Our target is a type III secretion protein from Pseudomonas.

Target sequence: MTDALAWAQWWAFPWRTAHADWGNFSHEALYRSCHVAASATLGISPCLAPPLSITVLRLTQVSEQTLVRALALVDHISHSTAASFLPEGEQLWCRRFSKALPPNTLPLDDDAALQLLRLWVEPAIWQRLRLRFARQRVLELEKNERFFQDTRSRLDTLWQAVVWRITTLPGSDAPTDSNRLDTNDVMPPNT

Starting nanobody sequence: QVQLQESGGGLVQAGGSLRLSCAASGHTSSIYIIGWFRQAPGKEREFVGAILWDSGTTSYADSVKDRFTISRDNAKNTVYLEMNNLKPEDTAVYYCAAIKDFTTSYTRPKIYDYWGQGTQVTVSS

In silico complex, binder last:
Amino acid sequence: MTDALAWAQWWAFPWRTAHADWGNFSHEALYRSCHVAASATLGISPCLAPPLSITVLRLTQVSEQTLVRALALVDHISHSTAASFLPEGEQLWCRRFSKALPPNTLPLDDDAALQLLRLWVEPAIWQRLRLRFARQRVLELEKNERFFQDTRSRLDTLWQAVVWRITTLPGSDAPTDSNRLDTNDVMPPNT
Amino acid sequence: QVQLQESGGGLVQAGGSLRLSCAASGHTSSIYIIGWFRQAPGKEREFVGAILWDSGTTSYADSVKDRFTISRDNAKNTVYLEMNNLKPEDTAVYYCAAIKDFTTSYTRPKIYDYWGQGTQVTVSS
Repeated sequence: MTDALAWAQWWAFPWRTAHADWGNFSHEALYRSCHVAASATLGISPCLAPPLSITVLRLTQVSEQTLVRALALVDHISHSTAASFLPEGEQLWCRRFSKALPPNTLPLDDDAALQLLRLWVEPAIWQRLRLRFARQRVLELEKNERFFQDTRSRLDTLWQAVVWRITTLPGSDAPTDSNRLDTNDVMPPNT
Repeated sequence: QVQLQESGGGLVQAGGSLRLSCAASGHTSSIYIIGWFRQAPGKEREFVGAILWDSGTTSYADSVKDRFTISRDNAKNTVYLEMNNLKPEDTAVYYCAAIKDFTTSYTRPKIYDYWGQGTQVTVSS
């Protein structure tokens, strides 16, 4: 399946990969015929798909375990001196990457990784991407106001690096090439 | 849905050791993380450490990292906090708590869904 097709299919039917808390979607034929009703039930406003974001698309495609790892990395980048379940090599990568980012100026909530995801993506993308997380967790996060500030460049860099790491270094620790330990371990390769 | 009960608290001399237990009952298959917290008089609840329910991976606050150990009995629904080289500043009510769903915010008390009633630990000098 091409990335463009996968993006369009996700945009049309985001509930296919929804966390169970959002409801039972095993009757997909019913929801395809009642798309407006399903969208309204999930709090999704109909609109045309935005341009393909490869980084967001990868977040819609990774396993739950890999998504958990991505959020743990973002959280530890934001709280690099805090306790973490991440392996020591991953904690070191987060500390190095945190130092390479511009300083964070946003007040971070208790669920910093999910807060940063919500702030990073457009509202229409968030309405669909949030379905990957437990409903109560999303509802609790959404009690806080969203702030749009001049941090989009920082968030682009953050999420691109984390998604690159989780999709090119599965199982956490093996680089594709040996001994790439300079600043490039925290950066996507040049495209 | 999940009930937690701490036990094993008491009075101990400085430099001594103590082992706390957190017995979980009810729908324990839904537990993702067990955390230990402590609260000294007049202070906020403080993170001590946590364990991933399924894998047994642990994480600790810096203040206790070399002295405290969290473990789980693989056959039981019980988590242990082994406290060694205890100091008077470790005196507090100790709580275990549980999270049902993934979160990276496991060091923050308000994220926890279920709490035990606490057990007193007093370390005399």

Every structure we discuss, and every gain, loss or lack of change, is estimated by computation rather than measured.

We begin in the binder's CDR2 with p.Leu52Asn, which is predicted to destabilize the complex. The leucine rests against the target's Phe85, while the asparagine variant cannot be placed with confidence. A small polar amide is probably a poor partner for an aromatic ring. The starting design remains our parent, the best design so far.

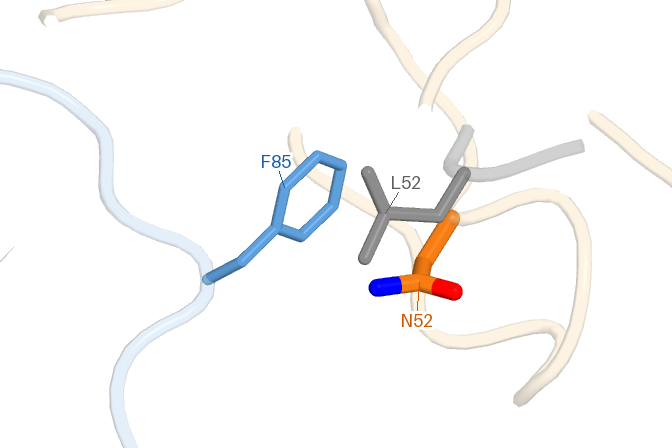
The binder swap p.Leu52Asn beside target Phe85, with the old side chain in gray, the new one in orange and target residues in blue. Throughout, dashed lines are the polar contacts of just the one model drawn; a bond that most other predictions lack is treated as absent in the text.

Now take p.Tyr106Phe, in CDR3. Predicted affinity increases. The tyrosine hydrogen-bonds to the backbone of target Ala83, Ser84 and Phe85, and leans on Phe85. Phenylalanine gives up those bonds but packs against that whole stretch. Burying a hydroxyl means stripping away its water, and these bonds may not repay the cost. This variant becomes the parent.

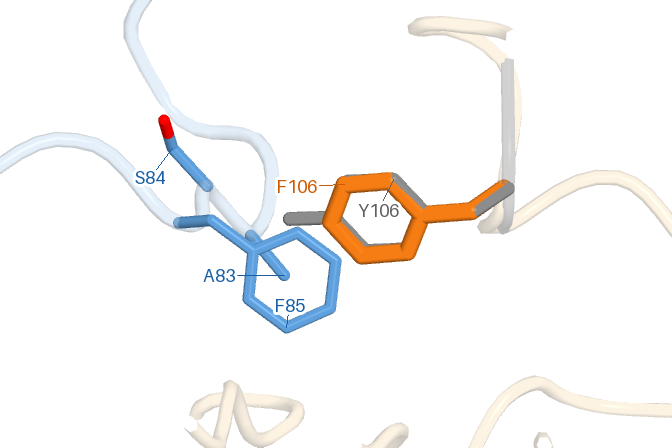
The swap p.Tyr106Phe with target Ala83, Ser84 and Phe85.

At the same position, p.Phe106Arg is predicted to be strongly deleterious. We lose the ring that lies against target Ala83, Ser84 and Phe85, and no reliable arrangement emerges for the arginine. Presumably a flexible, charged side chain is badly matched to this uncharged patch. We keep phenylalanine.

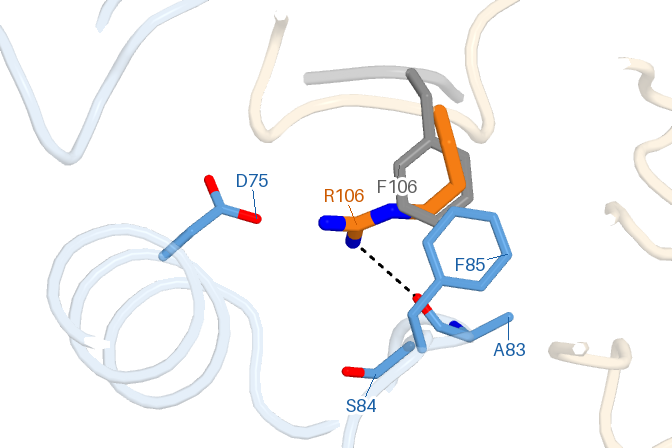
The swap p.Phe106Arg with target Asp75, Ala83, Ser84 and Phe85.

Further along CDR3, p.Arg108Lys is predicted to be neutral. Arginine touches target Asp110 and forms a salt bridge with it; lysine keeps the contact without the bridge. Perhaps a positive charge nearby is enough for this acidic loop. With nothing gained, the parent stays as it is.

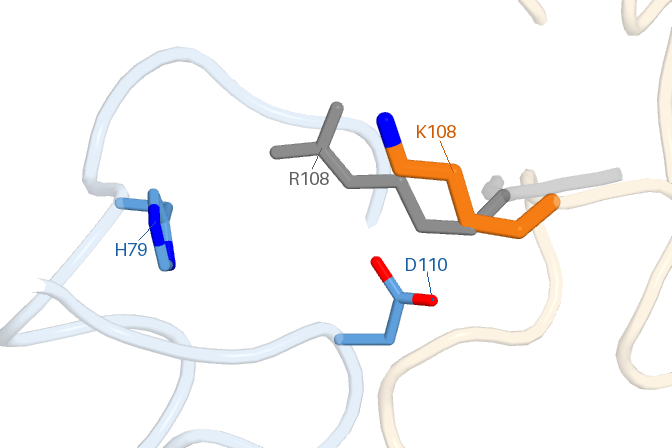
The swap p.Arg108Lys with target His79 and Asp110.

Back in CDR2, we have p.Leu52Tyr, and the predicted effect is negative. Both side chains sit against target Phe85, so the contacts alone don't tell us why. Taken with the asparagine result, this suggests that the site prefers a nonpolar group of moderate size. Leucine stays.

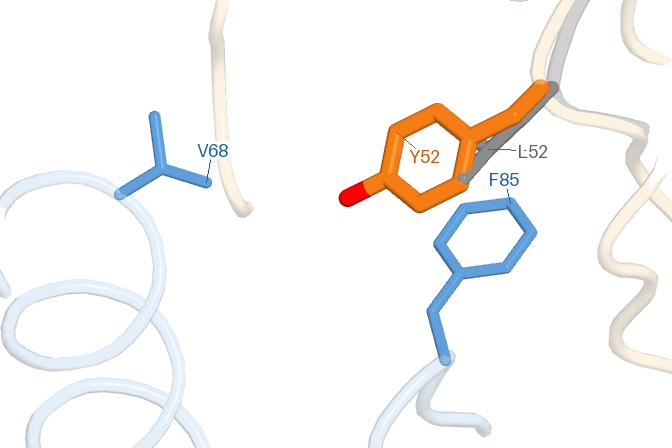
The swap p.Leu52Tyr with target Val68 and Phe85.

Also in CDR2, p.Ser59Ala is predicted to stabilize the complex. In the parent, serine hydrogen-bonds to the backbone of target Ser84 and touches Phe85. Alanine simply nestles against both, while elsewhere the binder's Lys110 stops packing against target Asp110. Once again, this patch seems to prefer a plain nonpolar surface to a hydroxyl. We carry alanine forward.

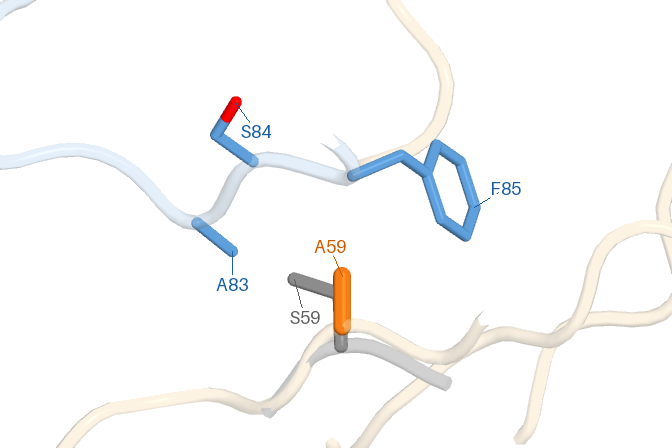
The swap p.Ser59Ala with target Ala83, Ser84 and Phe85.

What happens with p.Phe106Tyr, which restores the original CDR3 residue? Predicted affinity decreases. Hydrogen bonds to the backbone of target Ala83 and Phe85 return, but the packing narrows to Phe85 alone. We have now seen the comparison in both directions, and each time broader packing appears to outweigh the hydroxyl's bonds. The parent keeps phenylalanine.

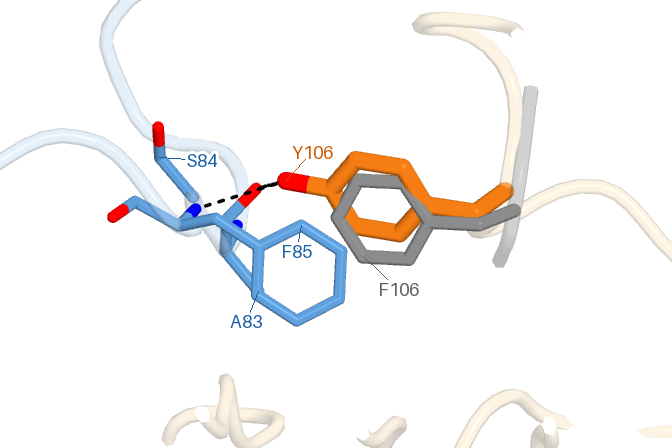
The swap p.Phe106Tyr with target Ala83, Ser84 and Phe85.

Over in CDR1, p.Tyr32Val is predicted to be harmful. Tyrosine only grazes target Val68, and valine makes no lasting contact with the target. So faint a contact is a thin explanation; the ring may also support the binder's own loops. We leave tyrosine in place.

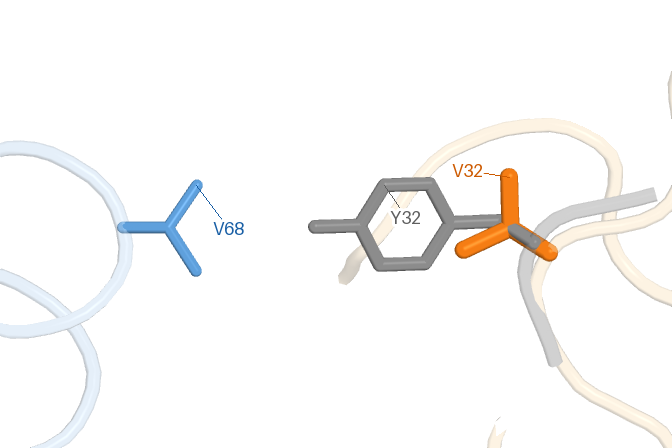
The swap p.Tyr32Val with target Val68.

For p.Ile99Glu, at the base of CDR3, the predicted effect is negative. Neither residue consistently touches the target, so the contacts offer no explanation. One possibility is that replacing a hydrophobic side chain with a charge disturbs the footing of the loop. The parent is unchanged.

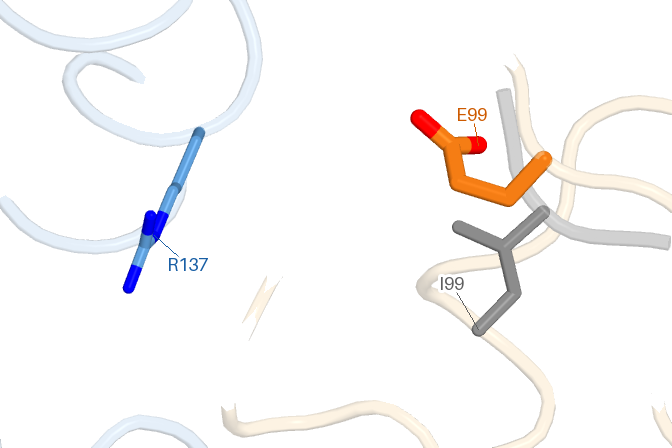
The swap p.Ile99Glu with target Arg137.

Toward the other end of CDR3, p.Ile111Phe is predicted to be beneficial. Isoleucine lies against target Asp110, and phenylalanine extends that contact to target Asp111. Even acidic residues offer backbone and methylene surface, and the broad ring plausibly covers more of it. This is our new parent.

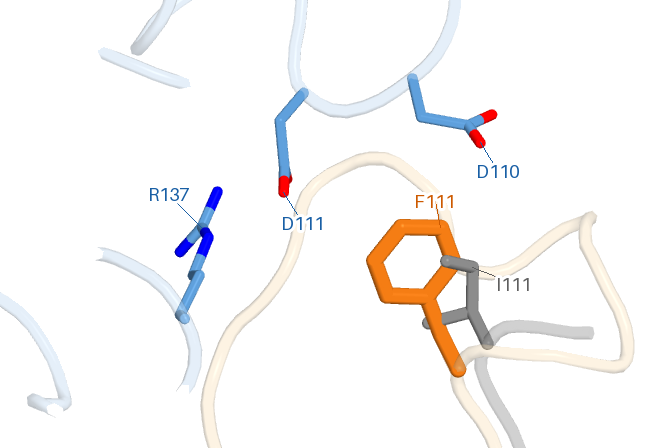
The swap p.Ile111Phe with target Asp110, Asp111 and Arg137.

Staying in CDR3, p.Phe102Trp is predicted to be harmless, though it brings no gain. Either ring packs against target Val68 and Leu71, and the binder's backbone keeps its hydrogen bond to target Arg137. Tryptophan also leans on that arginine. There seems to be room for a larger aromatic here, but we continue with phenylalanine.

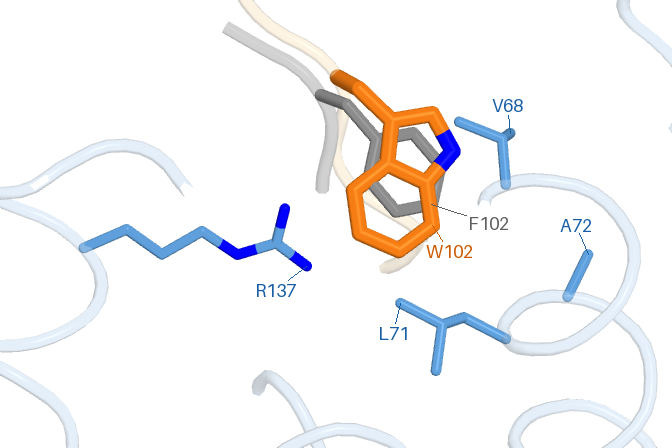
The swap p.Phe102Trp with target Val68, Leu71, Ala72 and Arg137.

We return to CDR1 with p.Tyr32Glu, and predicted affinity decreases sharply. The light touch on target Val68 disappears, and changes spread. Binder Phe102 loses target Leu71, and binder Asp101 leaves both target Ala134 and the like-charged Asp21. A new salt bridge from binder Lys65 to target Glu88 does not compensate, nor does a hydrogen bond from binder Ser105 to the backbone of target Asp110. Together with the valine result, this hints that the tyrosine helps position CDR3, and we retain it.

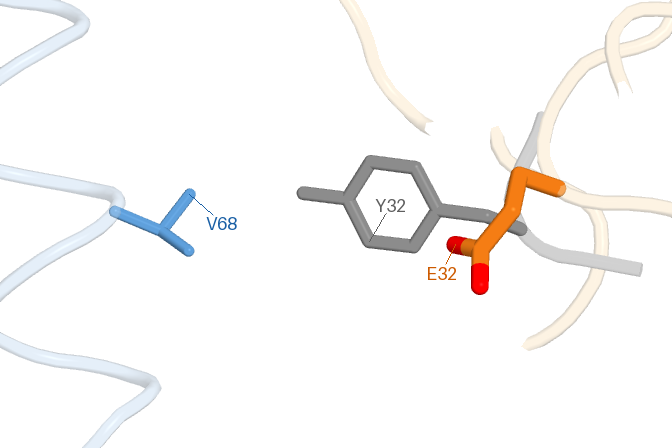
The swap p.Tyr32Glu with target Val68.

In CDR2, p.Ala59Ile is predicted to destabilize the complex severely. Isoleucine meets the same target residues as alanine, namely Ala83, Ser84 and Phe85, but binder Thr103 loses its hydrogen bond to target Asp111. My reading is that a branched side chain crowds a tight space and shifts the binder. Alanine remains in the parent.

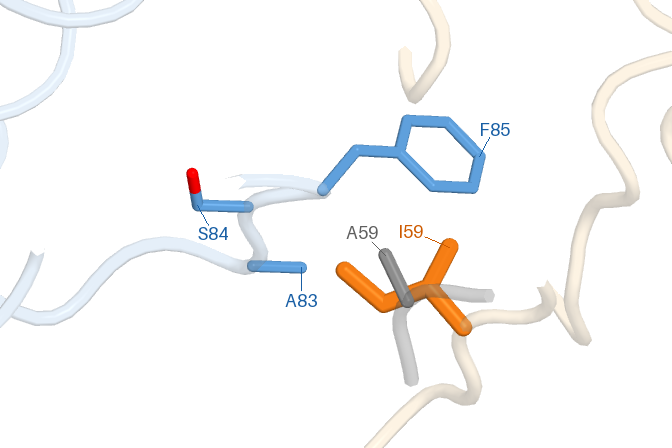
The swap p.Ala59Ile with target Ala83, Ser84 and Phe85.

Now consider p.Ser105Phe, in the middle of CDR3. The predicted effect is strongly negative. Serine hydrogen-bonds to the backbone of target Asp111. Phenylalanine trades that bond for packing against target Asp110 and Asp111, and the bond from binder Thr103 to target Asp111 goes too. The ring probably disrupts a close polar fit, so serine stays.

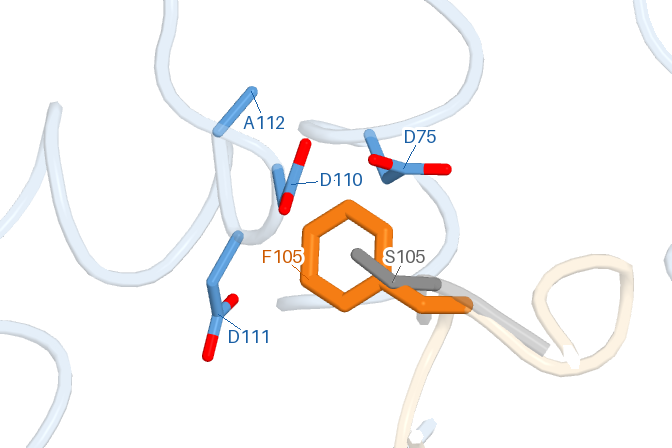
The swap p.Ser105Phe with target Asp75, Asp110, Asp111 and Ala112.

Next door, p.Thr104Tyr is predicted to be very harmful. Threonine touches target Leu71 and Asp75 and hydrogen-bonds to the aspartate. Tyrosine keeps the packing but loses that bond, reaching on to target Asp111 and Ala113 and hydrogen-bonding with them and Leu114. Meanwhile, binder Thr103 and Phe111 lose their hold on target Asp111, and binder Asp101 parts from target Ala134. The large side chain apparently makes its contacts at its neighbours' expense. We keep threonine.

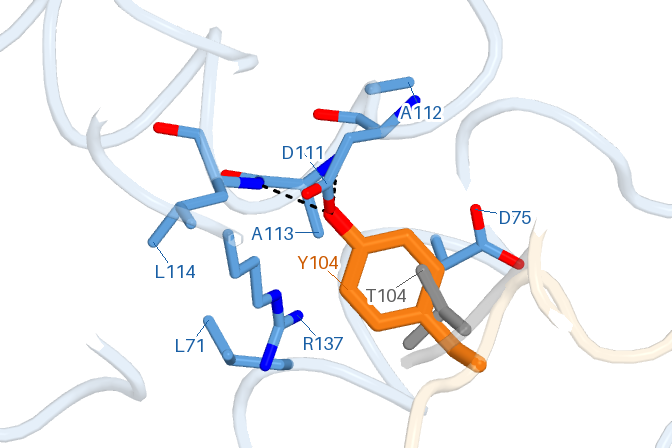
The swap p.Thr104Tyr with target residues including Leu71, Asp75, Asp111, Ala113 and Leu114.

With p.Thr103Met, also in CDR3, predicted affinity is essentially unchanged. Methionine still rests on target Arg137 but lacks threonine's hydrogen bond to target Asp111. Around it, binder Thr104 loses its bond to target Asp75 and gains contact with target Ala72. Binder Ser105 switches its bond from the backbone of target Asp111 to that of Asp110, which binder Lys110 now also packs against. These gains and losses seem to cancel, and the parent stands.

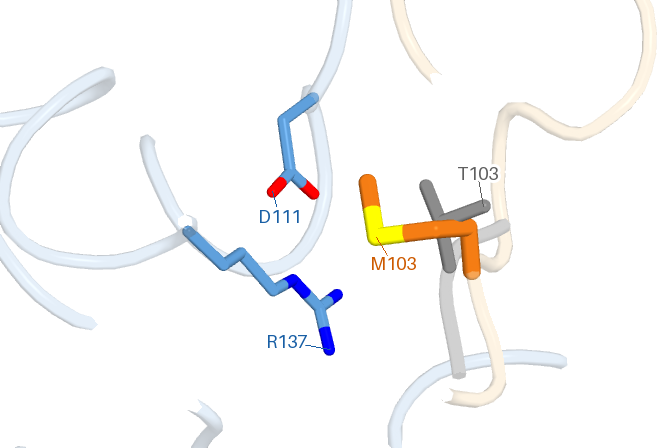
The swap p.Thr103Met with target Asp111 and Arg137.

That leaves p.Ser59Ala/p.Tyr106Phe/p.Ile111Phe as the best design overall. Together, these swaps are predicted to stabilize the complex greatly relative to the start, although confidence in the modelled interface is only moderate.

Final nanobody sequence: QVQLQESGGGLVQAGGSLRLSCAASGHTSSIYIIGWFRQAPGKEREFVGAILWDSGTTAYADSVKDRFTISRDNAKNTVYLEMNNLKPEDTAVYYCAAIKDFTTSFTRPKFYDYWGQGTQVTVSS

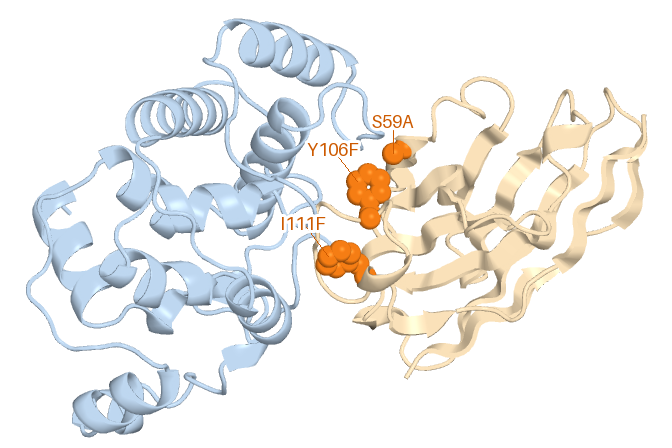
The whole final complex, with the target in pale blue, the binder in pale orange and the side chains of binder Ala59, Phe106 and Phe111 as orange spheres.

So what does this target want from a binder? Around its loop from Ala83 to Phe85, the predictions favor a snug, largely nonpolar surface, supplied by binder Ile33, Ala50, Leu52, Thr57, Ala59 and Phe106. Among the residues tried, that means a medium aliphatic side chain at 52, a tiny one at 59 and an aromatic ring without a hydroxyl at 106. Against target Val68 and Leu71, either phenylalanine or tryptophan serves at binder position 102.

Near the target's Asp75 and Asp111, the predictions favor small hydrogen-bonding residues at binder positions 104 and 105, while 103 accepts threonine or methionine. The target's acidic loop, Asp109 to Asp111, is met by positive charges at binder 108 and 110 and a phenylalanine at binder 111, with lysine doing about as well as arginine at 108.

The predictions argue against bulk at binder positions 59, 104 and 105, against asparagine or tyrosine at 52, and against arginine at 106. They also favor keeping binder Tyr32 and Ile99, even though these make little or no contact with the target. And they warn us against judging a swap by its new hydrogen bonds alone, without asking what it costs the contacts around it.